Nanobody variants against an Arabidopsis alpha/beta-hydrolase superfamily protein

The target is an Arabidopsis protein of the alpha/beta-hydrolase superfamily, or possibly one domain of it. Its sequence is: MAASSSSNRADFVVQPKGEHRVTIVWLHDKDEHFSDSVQFVKNLNLNNIKWICPSLVLPTSRNKPEYNINHALYLTAERVANLFSDEPENVIKGVGGFGMGAAVALHFATSCALNHYTINPRVVVGISGWLSKAKSLKRSIEFASYEAPARAASQSILLTHGQRDHVPHLCGCGEEAAFILREAGFRDVRFLPFARFGPIAHEINRNVMVKSWLEEKLPLDVVLAKECLP

The binder is a nanobody (VHH) of 118 residues, with this starting sequence: QGQLVESGGGLVQPGGSLRLSCADAGDMFSVSLMAWYRQAPGKERELVARINRFGTITYADFVKGRFTISRDNAKSTLYLQMNSLKPEDTAMYYCARWDPRYIDEYYWGQGTRVTVSA

Backbone model:
Amino acid sequence: MAASSSSNRADFVVQPKGEHRVTIVWLHDKDEHFSDSVQFVKNLNLNNIKWICPSLVLPTSRNKPEYNINHALYLTAERVANLFSDEPENVIKGVGGFGMGAAVALHFATSCALNHYTINPRVVVGISGWLSKAKSLKRSIEFASYEAPARAASQSILLTHGQRDHVPHLCGCGEEAAFILREAGFRDVRFLPFARFGPIAHEINRNVMVKSWLEEKLPLDVVLAKECLP
Amino acid sequence: QGQLVESGGGLVQPGGSLRLSCADAGDMFSVSLMAWYRQAPGKERELVARINRFGTITYADFVKGRFTISRDNAKSTLYLQMNSLKPEDTAMYYCARWDPRYIDEYYWGQGTRVTVSA
Repeated sequence: MAASSSSNRADFVVQPKGEHRVTIVWLHDKDEHFSDSVQFVKNLNLNNIKWICPSLVLPTSRNKPEYNINHALYLTAERVANLFSDEPENVIKGVGGFGMGAAVALHFATSCALNHYTINPRVVVGISGWLSKAKSLKRSIEFASYEAPARAASQSILLTHGQRDHVPHLCGCGEEAAFILREAGFRDVRFLPFARFGPIAHEINRNVMVKSWLEEKLPLDVVLAKECLP
Repeated sequence: QGQLVESGGGLVQPGGSLRLSCADAGDMFSVSLMAWYRQAPGKERELVARINRFGTITYADFVKGRFTISRDNAKSTLYLQMNSLKPEDTAMYYCARWDPRYIDEYYWGQGTRVTVSA
């Protein structure tokens, strides 16, 4: 066991259980720490995924025009792209996150579809996220390249959002993001709101939904129930 | 925004050549997706060529090797070298830019006119 997790680059990386088939970058929310990301992805208990959980400096207040938020989303998406640059070409790429981290994940994924990056994620998970300034995304994709519609159509996107999200500018944003993405040609977009039954029940349902969705979309080893075969 | 300025259009005989330029006064040229579009009278705008930040190029089928798109990131300038021009190439030619900061925005220049006639 490592003597100190704070002195080891491994503190930002969760190694895959079994064969390395997928690399997912998981982005924490503002006011959170990369260790919150590490705890979340470990609790999903999925095989075959290398998780990269970077430490992000995200805006904590908006006392300036919207330009500051979009610039931060762009700069963080550039860092996400760089995190994939050392990953094997044959490994499936994915991105996900919470709140502001989810907004970065969606900005990165749509930028990939627009061919701003060579990589294109296969799976995208946004928990309580939003799309920043995306009303004309359909037209932007139509005019960007011949490949942009196909790149958008090849992504699978899960959006989950609480009915009473405590972040005011996120209220209703997940449903709007799903609509915009579908209109823009992202053909596999699932929006799963979850009812609030209390803090613990809410988290369990969210984690089960994310885990199950990832198992559906990715070639992961799963444990078969002993009597699942007739 | 008037940050893209095309130049180099003009009147040319069939078989002739022109080089179009597009100067980008913005601060994101080197990371932007750039393209040339054209619009003939009574027709819709159509893609001519595009080039991404990594130099990956796509040409429309009608180009058939006659045009070459390029970019000079040091000068923030996009080019279109047009050879073997035909009367059907007569159109307004527009520069377009997609800035990665804004996924739903793209910008056009004012255009430069190309006329190919005997």

The site on the target combines helices and loops. It takes in helical residues Asn70, Tyr74 and Glu78, a stretch from His107 to Thr118, and another from Lys133 to Glu147. The starting binder meets it with all three CDR loops and with framework residues Tyr37 and Leu47. Numbering runs sequentially along each chain and follows no antibody scheme.

All structures and outcomes here come from computational prediction, and none has been measured in an assay. Each mutant carries one edit and is compared with the parent, meaning the best design up to that point.

According to the structural model, Arg53Val in CDR2 greatly decreases binding to the target. In the parent, Arg53 forms a salt bridge with target Glu78. Valine is short and uncharged, so losing that pairing is a likely cause, although the mutant cannot be placed on the target reliably enough to check.

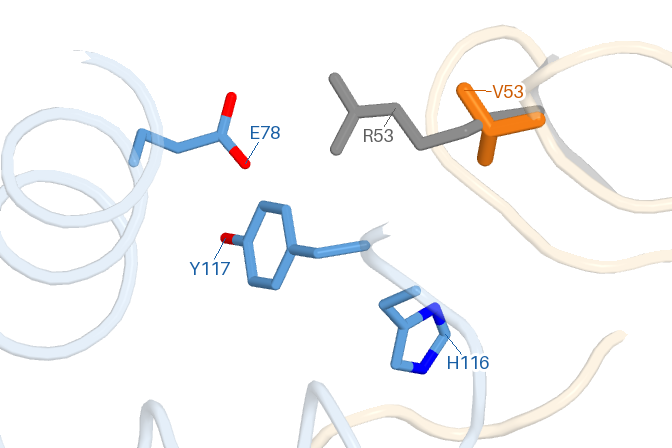
Arg53Val is laid onto the parent's pose near target Glu78, His116 and Tyr117, with the old side chain gray, the new one orange and target residues blue. Throughout, dashed lines are the polar contacts of just the one model drawn; the text follows the consensus of the predictions, so the two can differ.

With Asp104Trp in CDR3, the predicted affinity of the binder for the target falls. Asp104 lies against target Lys133, Ala134 and Ser136 and hydrogen bonds to the backbone of Lys135. A small acidic side chain plausibly suits this lysine-bearing loop better than a bulky indole does. The mutant's binding geometry is uncertain, so its own contacts cannot be described.

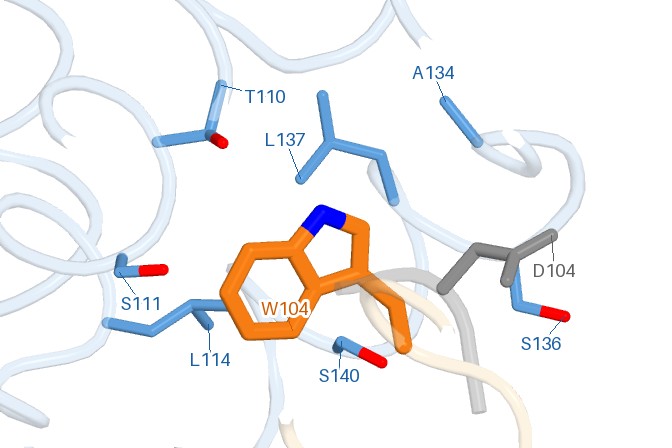
Asp104Trp is shown among target residues including Leu114, Ala134, Ser136 and Leu137.

Introduced into CDR3, Asp99Thr is a large setback for predicted binding. Asp99 only grazes target His116, and the model finds no dependable arrangement for the mutant, so the contacts do not explain the result. One possibility is that the aspartate helps hold the loop in shape.

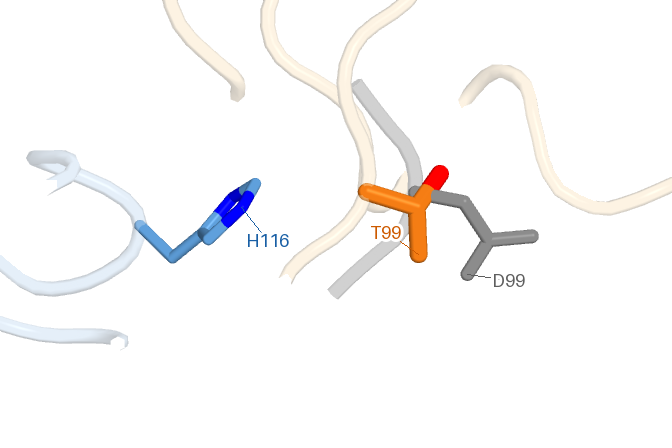
Asp99Thr is overlaid on the parent's pose beside target His116.

Following Pro100Lys, also in CDR3, modelled binding is sharply reduced. Pro100 rests against target Tyr74 and His116, and its backbone hydrogen bonds to His107. The mutant has no trustworthy placement, but a compact ring that stiffens the loop probably fits these aromatic neighbours better than a long, charged chain. The starting design is still the parent.

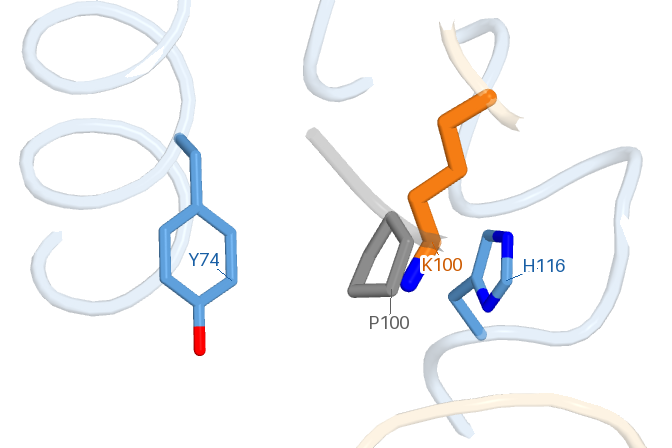
Pro100Lys is laid onto the parent's pose with target Tyr74 and His116.

According to the model, Tyr106Ile in CDR3 greatly increases binding. Isoleucine touches the same target residues as tyrosine: Arg139, Ser140 and Phe143. Elsewhere, binder Asn52 and Tyr102 gain hydrogen bonds to target Asn115 and Asn68, respectively, and binder Arg101 meets target His71. Binder Leu47 and Ile103 lose contact with target Tyr146 and Ala134. The smaller, branched hydrophobe may let the whole binder settle more favorably. This mutant becomes the parent.

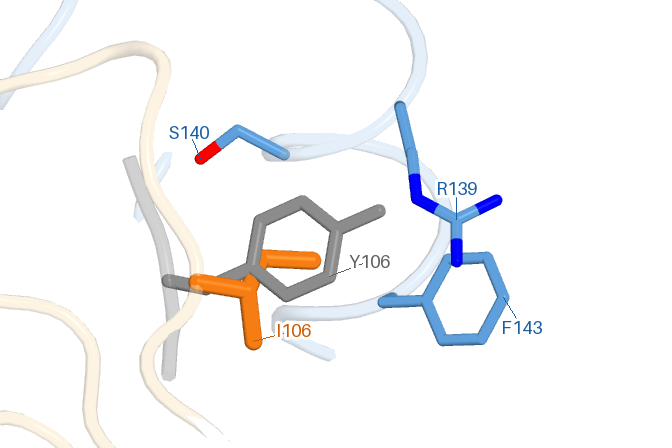
Tyr106Ile is shown with target Arg139, Ser140 and Phe143.

With Asn52Tyr in CDR2, computed affinity falls steeply. Asn52 hydrogen bonds to target Asn115, whereas tyrosine leans on Asn115 and Ser145 and hydrogen bonds to Ser145 and Glu147. Other contacts appear too, including a salt bridge from binder Glu105 to target Lys133, but binder Phe54 loses its packing against target Tyr117 and Thr118. The large ring may displace CDR2 at a cost that the new contacts do not repay.

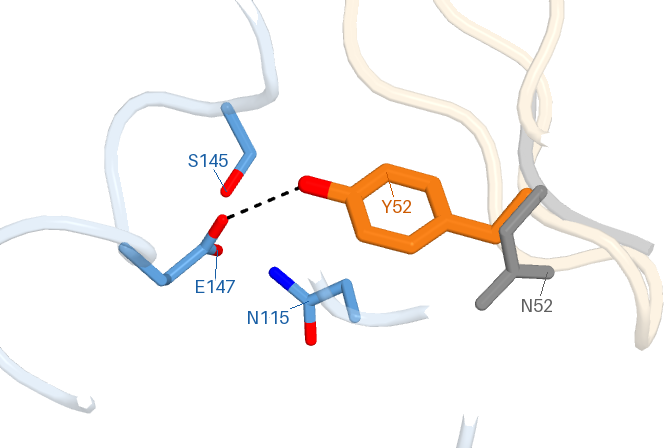
Asn52Tyr is shown with target Asn115, Ser145 and Glu147.

Introduced into CDR1, Leu33Tyr is a setback for predicted binding. Leucine sits against target Ala144, while tyrosine reaches to Asn115 and Ser145 instead. Binder Trp98 gains a hydrogen bond to target Ser140, but the one from binder Asn52 to target Asn115 disappears. The ring seems to give up a nonpolar contact and disturb a neighbouring polar one.

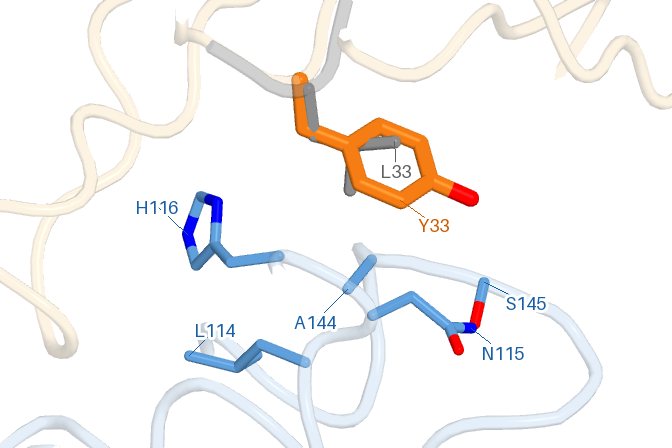
Leu33Tyr is shown among target residues including Asn115, Ala144 and Ser145.

Following Leu33Gln, modelled binding is greatly reduced. Glutamine only brushes target Ala144 and the stretch from Leu114 to His116, suggesting that a polar amide is a poor substitute for leucine's packing. Binder Asn52 again loses its bond to target Asn115, and binder Ile106 leaves target Arg139. A new salt bridge between binder Glu105 and target Lys133 does not make up the difference.

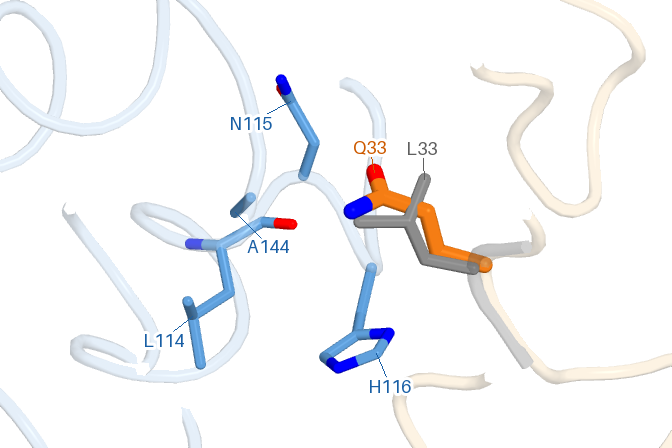
Leu33Gln is shown with target Leu114, Asn115, His116 and Ala144.

The model predicts that Leu33Met decreases binding. Methionine keeps the contact with target Ala144, and binder Thr58 picks up target Tyr146, yet the bond from binder Asn52 to target Asn115 is lost once more. All three replacements share that loss, so leucine's branched shape may matter to its surroundings in a way that hydrophobicity alone cannot supply. Leu33 stays.

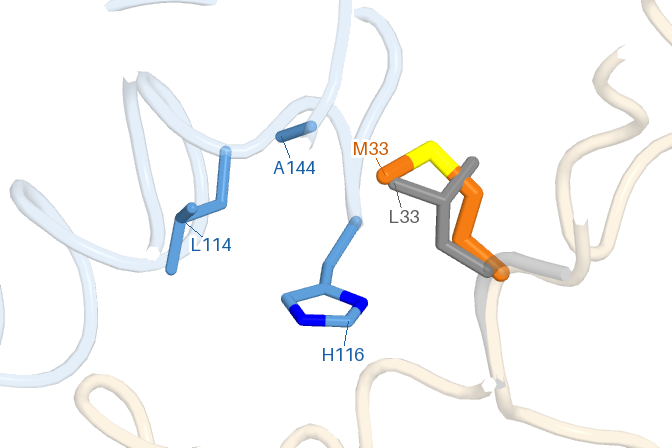
Leu33Met is shown with target Leu114, His116 and Ala144.

With Thr58Glu in CDR2, predicted affinity rises. Threonine hardly reaches the target, only skimming Glu147. Glutamate lies along target Ser145 and Tyr146 and hydrogen bonds to the Tyr146 backbone, while binder Leu47 regains its contact with that tyrosine. No salt bridge appears, so the benefit probably comes from longer reach and a well-placed hydrogen bond acceptor. The new parent carries Thr58Glu and Tyr106Ile.

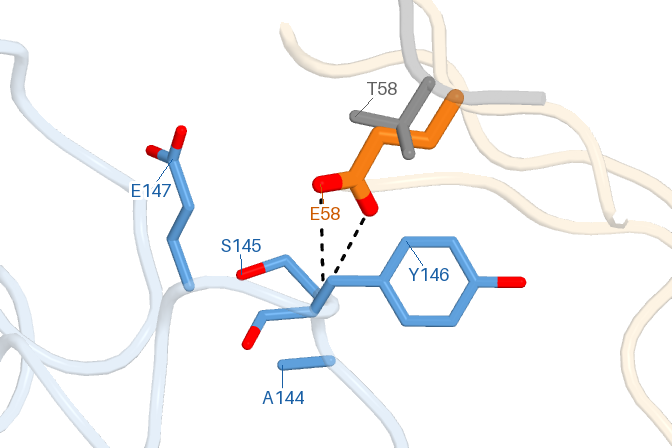
Thr58Glu is shown with target Ala144, Ser145, Tyr146 and Glu147.

Introduced into this parent, Ile106Glu is a major setback for computed binding. Glutamate forms a salt bridge with target Arg139 but gives up isoleucine's packing against Ser140 and Phe143. Other CDR3 contacts go as well: Trp98 to the backbone of target Ser140, Arg101 to target His71, and Tyr102 to target Asn68. Nonpolar contact appears to be worth more here than a matching charge.

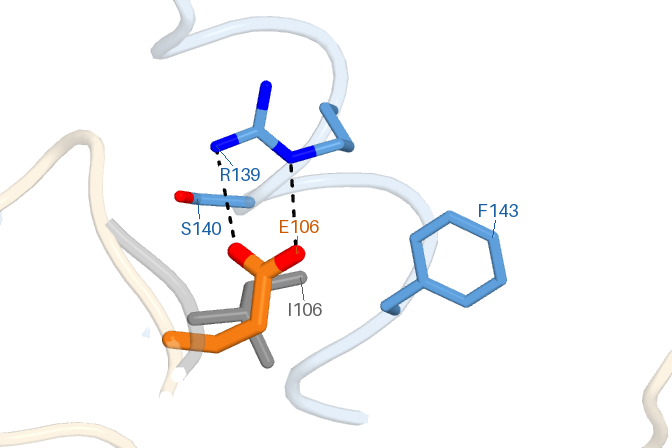
Ile106Glu is shown beside target Arg139, Ser140 and Phe143.

Following Ile106Ser, predicted binding is much reduced. Serine keeps no lasting contact with the target, and binder Trp98 again loses its bond to the backbone of target Ser140. Binder Glu58 gains a hydrogen bond to target Ser145 but comes close to the like charge of Glu147. Taken together, the variants suggest that position 106 favors a medium-sized hydrophobe, with tyrosine too bulky, glutamate too polar and serine too small.

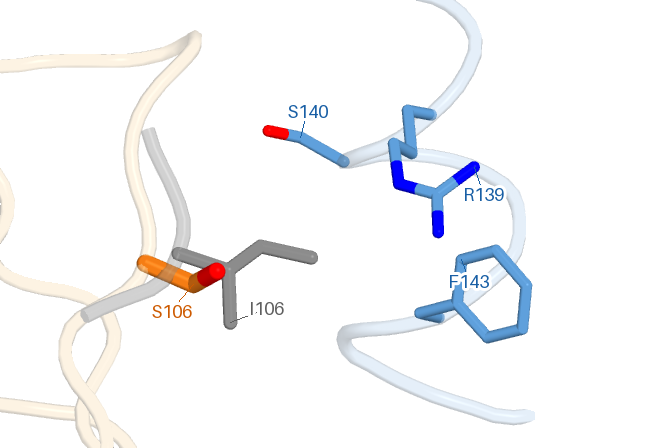
Ile106Ser is shown with target Arg139, Ser140 and Phe143.

According to the structural model, Trp98Leu in CDR3 increases binding. Tryptophan hydrogen bonds to target Ser140 and lies against Phe143 and Ala144. Leucine gives up the hydrogen bonding and nestles among target Leu114, Ser140 and Phe143, and binder Leu33 and Ala35 now also reach Phe143. Binder Arg50 trades a bond to the backbone of target Ala144 for one to that of Glu142. Binder Tyr37 loses its bond to the Phe143 backbone, and binder Leu47 leaves target Tyr146. The smaller side chain may let the binder close more snugly around Phe143, outweighing those losses. This mutant becomes the parent.

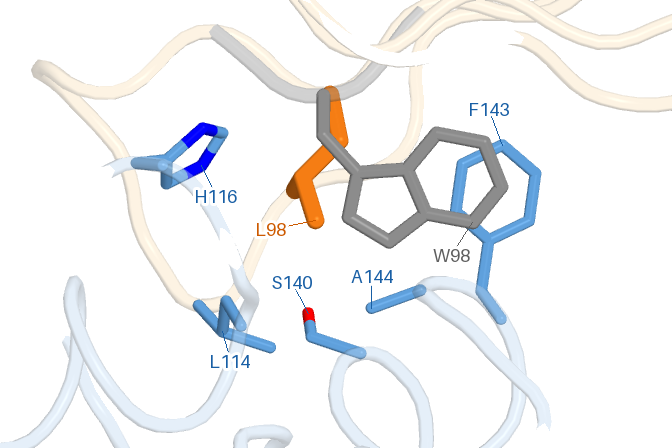
Trp98Leu is shown among target residues including Leu114, Ser140, Phe143 and Ala144.

With Ala35Val in CDR1, predicted affinity stays about where it was. Both side chains touch target Phe143. Binder Trp108 also meets that residue in the mutant, and binder Leu47 returns to target Tyr146, without a clear benefit. There seems to be room for valine but no need for it, and the edit is not carried forward.

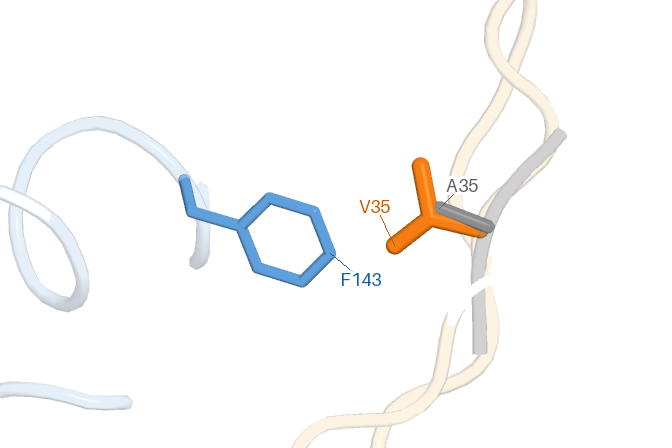
Ala35Val is shown with target Phe143.

The best design overall combines Thr58Glu, Trp98Leu and Tyr106Ile. It is predicted to bind far better than the start, and its interface is modelled with confidence. Its sequence is: QGQLVESGGGLVQPGGSLRLSCADAGDMFSVSLMAWYRQAPGKERELVARINRFGTIEYADFVKGRFTISRDNAKSTLYLQMNSLKPEDTAMYYCARLDPRYIDEIYWGQGTRVTVSA

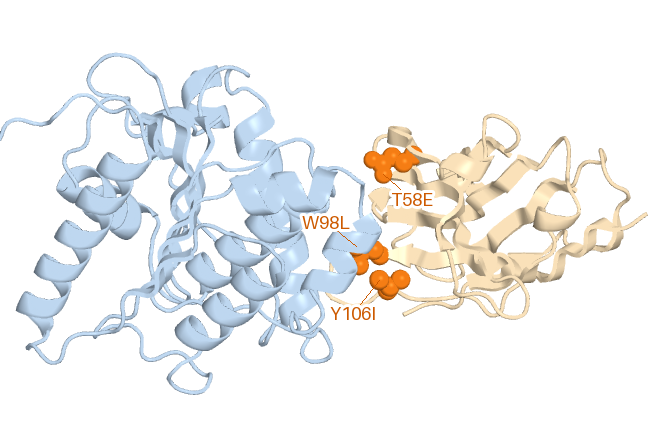
The whole final complex is shown with the target pale blue, the binder pale orange, and the side chains changed by Thr58Glu, Trp98Leu and Tyr106Ile as orange spheres.

The predictions favor a binder that surrounds target Phe143 with a largely nonpolar surface, supplied here by Leu33, Ala35, Tyr37, Ala96, Leu98 and Ile106. Branched aliphatic side chains do best among those tried at binder positions 33, 98 and 106, while position 35 accepts alanine or valine. Beside this cluster, the target backbone offers hydrogen bonds, taken up by binder Arg50 at Glu142 and Phe143, and by binder Glu58 at Tyr146.

Across the rest of the site, the predictions favor keeping binder Arg53 opposite target Glu78, Pro100 against target Tyr74 and His116, and Asp104 on the target loop from Lys133 to Ser136. Binder Asn52 and Asp99 are also worth retaining, although neither is a prominent contact in the final model. Binder Phe54 and Arg101 through Ile103 contribute packing or hydrogen bonds but are untested by edits. The substitutions to avoid, on this computed evidence, are aromatic bulk at binder positions 33, 52, 98, 104 and 106, methionine at 33, and polar side chains at 33 or 106, even where one offers a new salt bridge.